# Fitting a nanobody to the ribonuclease P protein

How can a binder grip a surface where greasy side chains lie among lysines and arginines? Covering the first sheds water, while burying the second usually demands polar partners. This is the problem posed by the protein component of ribonuclease P from Flavobacteriaceae. Every structure and outcome here is a computed prediction, and none comes from an assay.

Target sequence: MKNRFNKTEKLKSKTLIASLFSEGQSVSAYPLRLVYLKIPLSERSQLKVGVSVPKRHFKKAVDRNHIKRLLREGYRLNKVAYFNNIETSYAFMILYIGKKGTTFDEIHTKTQRLFEAFLKKTAP

Starting nanobody: QVQLQESGGGLVQAGGSLRLSCAASGSLDDSDYAGWYRQAPGKQREFVAISWEGSLEYAGSVKGRFTISRDNAKNTVYLQMNSLEPEDTAVYYCNVATPFGSYWGQGTQVTVSA

Co-folded model of the target and the binder:
């Protein structure tokens, strides 16, 4: 399985995003937060994943887009290890809730902690 | 820990207007999710309008008649409802999601008479 962020994995539905924020559950590994919602999808399990960087600490769009790229990379590099055998479909929103000065290494490490927390909370 | 209080509901004749307000106890900014939902008696709660990261979306049944907006200085979300129809009768709920959680108000009744 390749570490790609396919079009079918991208969370784009406004209705689904609304449900995710209004009804979703969450886990955290500071400076990351994952909001997730179980969803009925096609005959195979899959993830619909989005990323978000609040404007509170990042007023410039270029700075927010940089963090969004780090979040997407963290997801891409960790999804096979954590979600290869997932049996249920989810919508994910990965939020950056930290301040300026993060690094890819911090994001990568904290993404692993975040996905561990998700799997623990959702274990049957 | 955000508390939300809706206001501005009431009885109005068809064709009339109301402005709903949702006052938040904490700071809001444009990156926080804000939405309006409604629930008519015996029906499921349905989405009405959302605002998130500068994007606005509306349910098809209210598009062109309702407008969601914010005043971040007042920590308040609004729903301007114009050209009201009896089918808009419902309890209207405000929903705000911040990095710390998702929060709902208690609702405000809107009744539109023919």

Numbering is sequential along each chain, with no antibody scheme. Residues belong to the binder unless marked as the target's. Each variant is built from and compared with the incumbent, the best design so far.

## CDR1 and the basic loop

Problem: What does S31N do in CDR1?

Solution: Predicted binding is about unchanged. Ser31 rests against target Pro54 and hydrogen-bonds to the backbone of target Lys55. Asn31 finds no lasting partner, and Ser27 loses its backbone bond to target Arg56, so these contacts seem dispensable. The starting design stays.

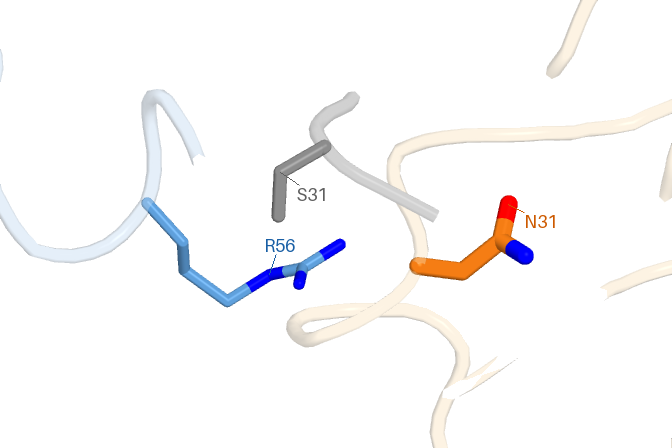
S31N near target Arg56, with the old side chain gray, the new one orange and the target blue. Only one of the repeated predictions is pictured each time, with dashes for its possible hydrogen bonds; the text counts only contacts that most of the models share.

Problem: How do L28K and D29Y fare together in CDR1?

Solution: The pair is predicted to be tolerated, without gain, and is not kept. Leu28 has no regular partner, whereas Lys28 lies against the like-charged target Arg56. Tyr29 only grazes that arginine, and the salt bridges to it from Asp29 and Asp32 disappear. Asp30 moves against it, perhaps compensating.

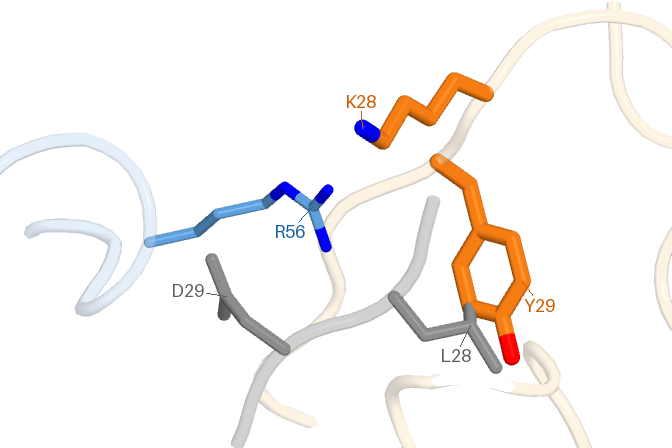
L28K and D29Y beside target Arg56.

## Around the helix and strands

Problem: What follows from A97E in CDR3?

Solution: The variant is a poorer predicted binder and is dropped. Ala97 sits against target Phe21, while the glutamate variant cannot be placed reliably. A larger, charged group plausibly fits badly beside that ring.

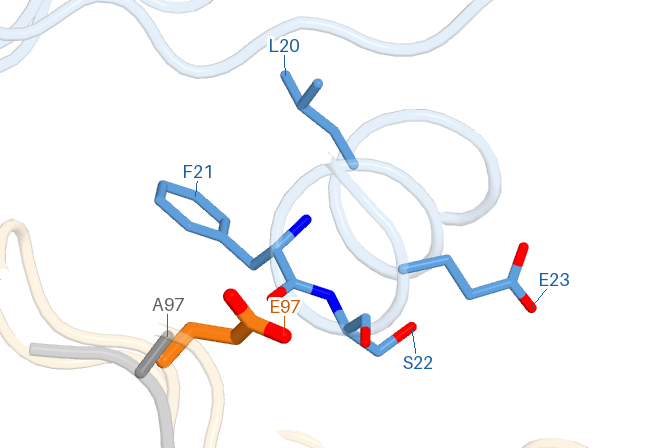
A97E with target Leu20, Phe21, Ser22 and Glu23.

Problem: How does E53L affect CDR2?

Solution: It is computed to be unfavorable and is discarded. Glu53 hydrogen-bonds to target Ser52, which a leucine side chain cannot do. That loss may matter, though the variant's binding geometry is uncertain.

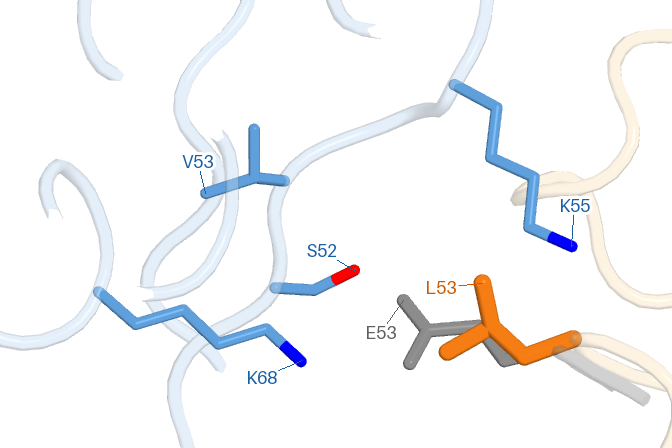
E53L with target Ser52, Val53, Lys55 and Lys68.

Problem: What does S102F bring to CDR3?

Solution: The variant performs about equally in silico, so the incumbent stands. Ser102's hydrogen bond to the backbone of target Phe21 gives way to ring contacts with target Gly24 and Val35. Tyr37's bond and Asn95's contact with target Ser22 also go, suggesting an even trade.

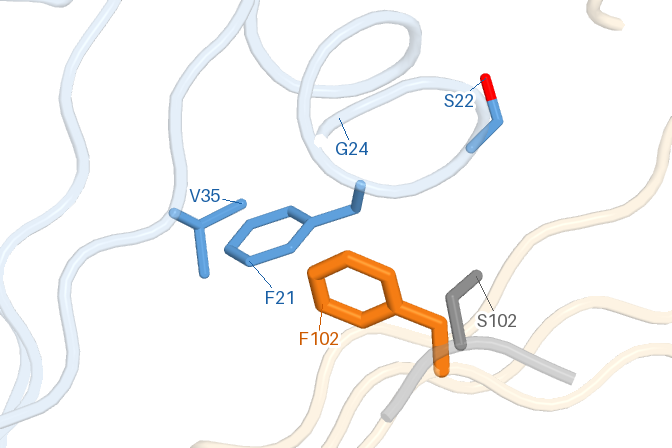
S102F with target Phe21, Ser22, Gly24 and Val35.

Problem: What happens with D29P in CDR1 plus G101V in CDR3?

Solution: This variant is predicted to bind more weakly and is set aside. Asp29 pairs with target Arg56 and Gly101 skims target Arg33, but the variant has no dependable docked structure. Both substitutions restrict the backbone, and either could be responsible.

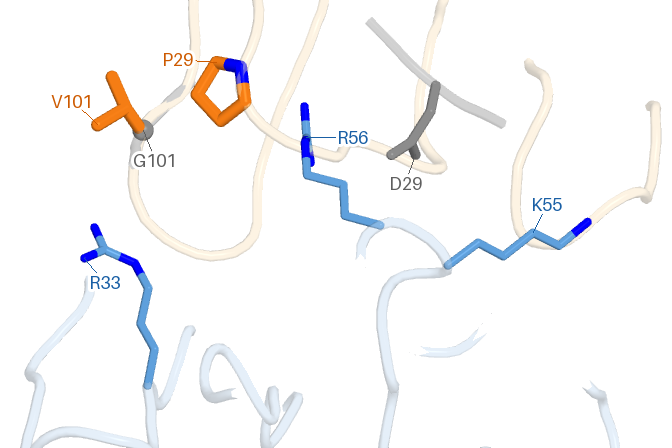
D29P and G101V with target Arg33, Lys55 and Arg56.

Problem: And D29L in CDR1 with W52F in CDR2?

Solution: Computed binding hardly moves, and neither is adopted. Leu29 gives up the salt bridge to target Arg56, as does Asp32. Phe52 retains tryptophan's contacts with target Phe21 and Met93, exchanging target Ile17 for target Ser52. A smaller aromatic ring apparently serves this greasy patch too.

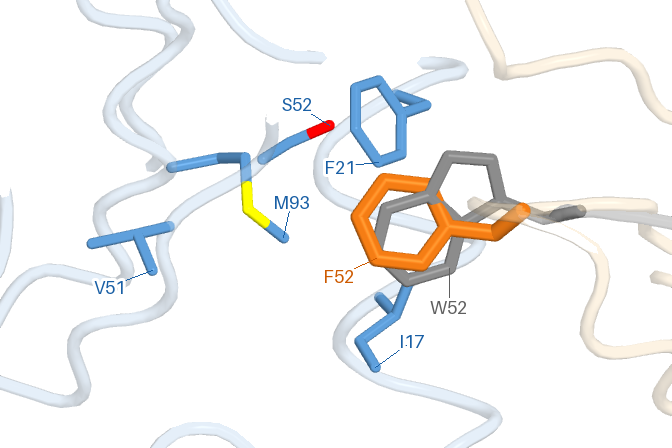
W52F with target Ile17, Phe21, Ser52 and Met93.

Problem: What is the effect of D30G in CDR1?

Solution: It is predicted to be neutral, leaving the incumbent in place. Asp30 brushes target Lys55, and Gly30 brushes target Pro54 and Arg56. Ser27, Ser31 and Asp32 lose polar links to that loop, while Trp52 gains contact with target Lys14 and Ser52. CDR1 again appears adaptable.

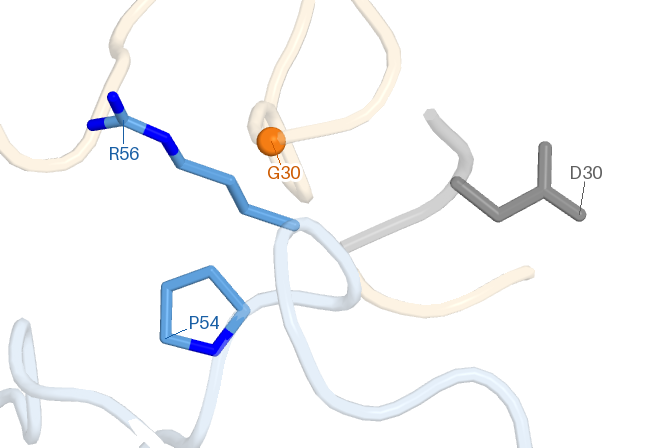
D30G near target Pro54 and Arg56.

Problem: How does P99Y fare in CDR3?

Solution: It yields a better predicted binder and becomes the incumbent. Pro99 touches target Pro54 and Ile97, and its backbone bonds to target Arg33. Tyr99 keeps all this, extends over target Ser52, Val53 and Leu95, and hydrogen-bonds to target Ser52 and the target Val53 backbone. Phe100 also reaches target Ile97. A ring with a polar tip seems to suit this mixed surface.

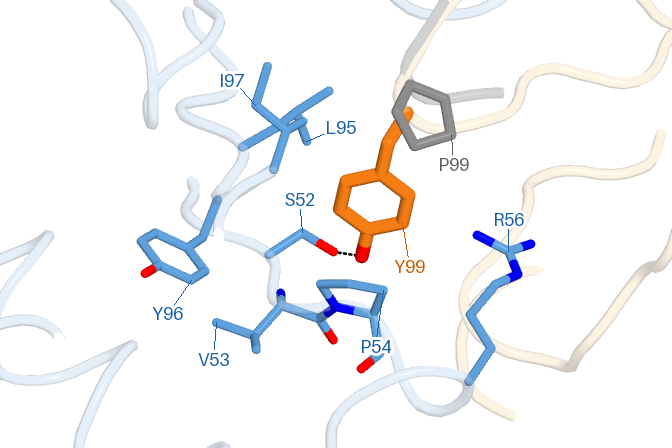
P99Y with target Ser52, Val53, Pro54, Leu95 and Ile97.

## CDR1 and CDR2 among the charges

Problem: What does D29S do in CDR1?

Solution: It underperforms in silico and is not retained. Asp29 now holds target Arg56 through both a salt bridge and a hydrogen bond to its backbone, whereas Ser29 scarcely reaches it. Asp30 takes over the bridge, but Ser31 lets go of target Pro54 and Lys55. Since earlier variants lose Asp29 without penalty, its value probably depends on context.

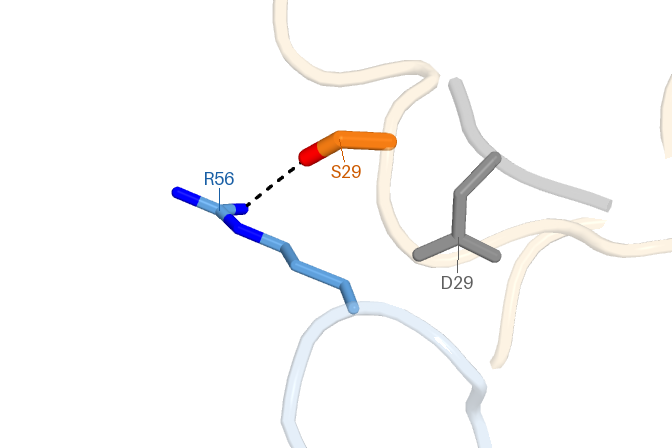
D29S beside target Arg56.

Problem: What comes of S55G in CDR2?

Solution: It is predicted to be severely damaging and is rejected. Ser55 makes only glancing contact with target Lys14, and the glycine variant has no trustworthy placement. So faint a contact does not explain the result.

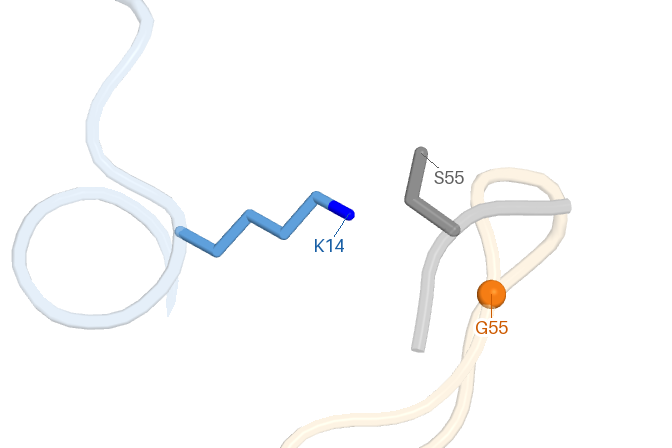
S55G near target Lys14.

Problem: How does E53D, which shortens a CDR2 acid, compare?

Solution: The variant is a poorer predicted binder, so glutamate stays. In this incumbent, Glu53 bonds to target Ser52 and forms a salt bridge with target Lys68. Asp53 manages neither and only skims target Lys55. Reach appears to matter as well as charge.

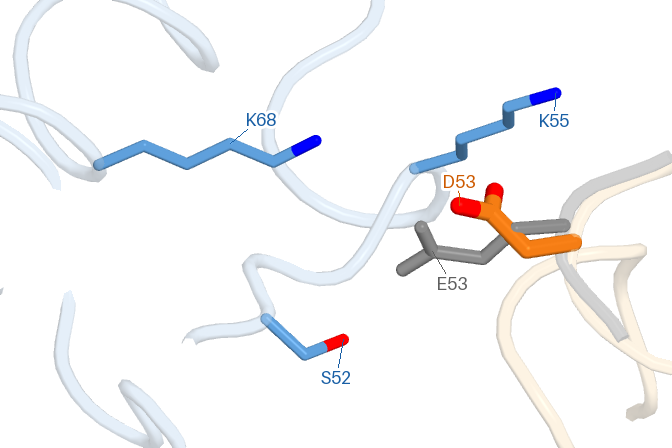
E53D with target Ser52, Lys55 and Lys68.

## The CDR loops across the site

Problem: What happens when S55G in CDR2 comes with G101P in CDR3?

Solution: The variant is predicted to bind far more tightly, and both substitutions enter the incumbent. Neither new residue holds a steady contact, and the faint ones to target Lys14 and Arg33 vanish. Framework residues Tyr37 and Phe47 gain target Ala18 and Lys14, respectively, while Asp29 switches from target Arg56 to target Lys59. Because S55G alone fares badly, Pro101 makes the difference in this background, perhaps by setting the shape of CDR3. It is untested without Gly55.

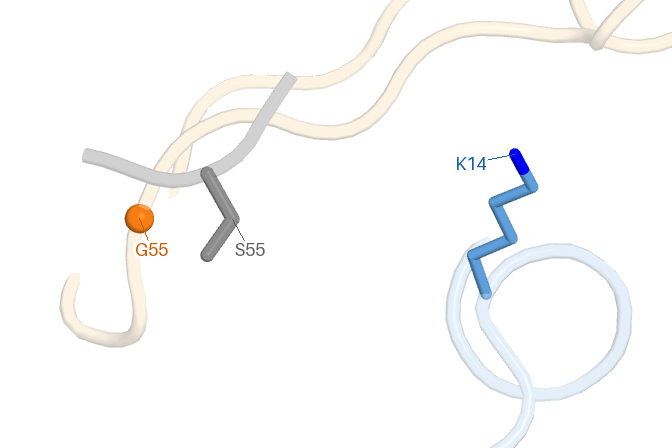
S55G near target Lys14.

Problem: How do E53V in CDR2 and S102T in CDR3 perform together?

Solution: They are computed to be highly unfavorable, and neither is kept. Glu53 now forms salt bridges with target Arg64 and Lys68 and bonds to target Ser52, all of which valine forfeits. Thr102 loses serine's bond to the target Phe21 backbone. Earlier variants make Val53 the likelier cause, but the effects are not separated.

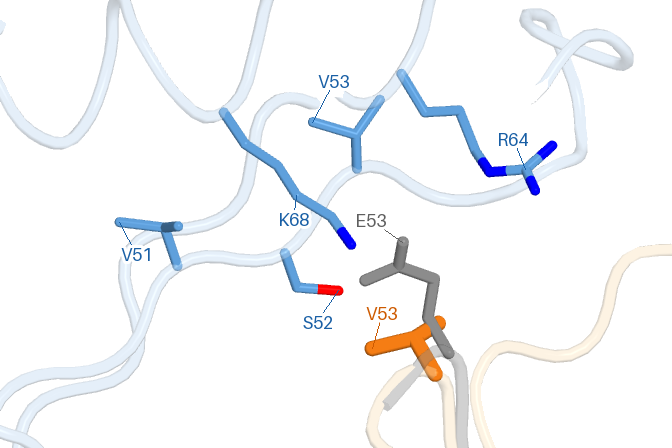
E53V with target Ser52, Val53, Arg64 and Lys68.

Problem: What does D30W do in CDR1?

Solution: It outperforms the incumbent in silico and replaces it. Asp30 hardly meets target Lys55, whereas Trp30 lies against target Arg56, plausibly because a broad ring suits arginine's flat, charged end. Asp32 takes over Ser31's contacts with target Pro54 and Lys55, and Asp29's bridge to target Lys59 is lost.

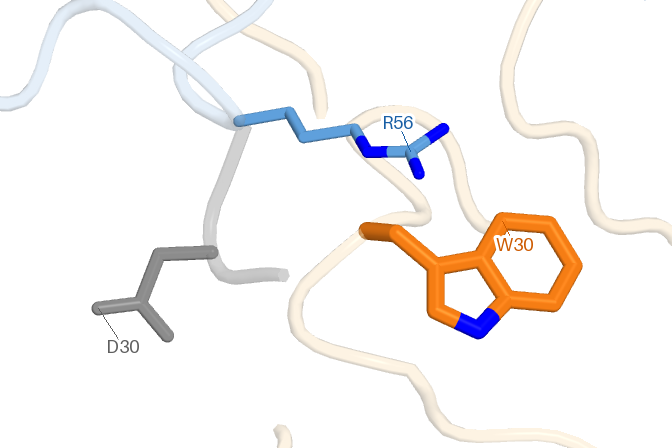
D30W beside target Arg56.

Problem: What results from F100Q in CDR3?

Solution: The variant is a much poorer predicted binder and is dropped. Phe100 nestles against target Phe21, Val35 and Leu95, and its backbone bonds to target Arg33. Of these partners, Gln100 keeps only target Val35, while forming hydrogen bonds to target Ser26 and the target Gly24 backbone. These apparently cannot replace the hydrophobic cover.

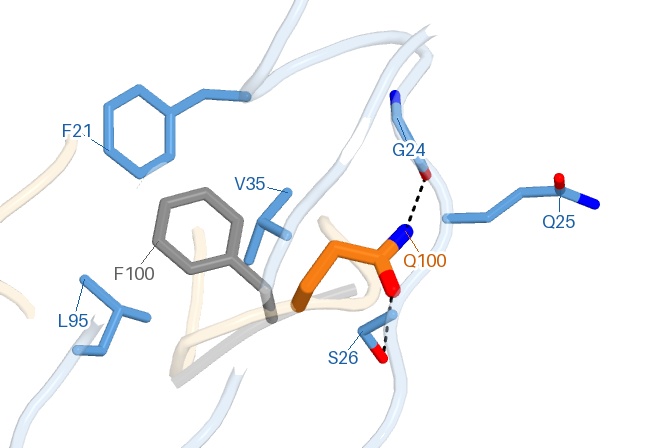
F100Q with target Phe21, Gly24, Ser26, Val35 and Leu95.

## What this target wants

The best design carries D30W, S55G, P99Y and G101P. It is a far better predicted binder than the start, and its interface is modelled with confidence.

Final nanobody: QVQLQESGGGLVQAGGSLRLSCAASGSLDWSDYAGWYRQAPGKQREFVAISWEGGLEYAGSVKGRFTISRDNAKNTVYLQMNSLEPEDTAVYYCNVATYFPSYWGQGTQVTVSA

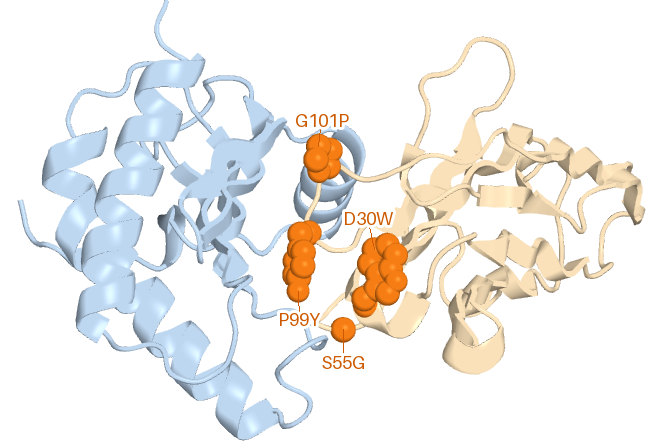
The final complex, with the target pale blue, the binder pale orange and side chains that differ from the start as orange spheres.

The predictions favor aromatic cover around target Phe21, supplied by Tyr33, Trp52 and Phe100, with phenylalanine apparently acceptable at 52. They also favor tyrosine at 99, which in the final model lies against target Arg33 and Ile97, and tryptophan at 30 against target Arg56. Framework residues Tyr37, Phe47 and Trp104 line the target helix bearing Lys14, Ala18 and Ser22.

The clearest polar preference is glutamate at 53, long enough to reach target Ser52, Arg64 and Lys68. CDR1's salt bridges are more negotiable. Pro101 paired with Gly55 is favored even though neither steadily touches the target.

The models argue against shortening Glu53 or making it hydrophobic, putting an acid at 97, replacing Phe100 with a polar amide, and introducing Gly55 alone.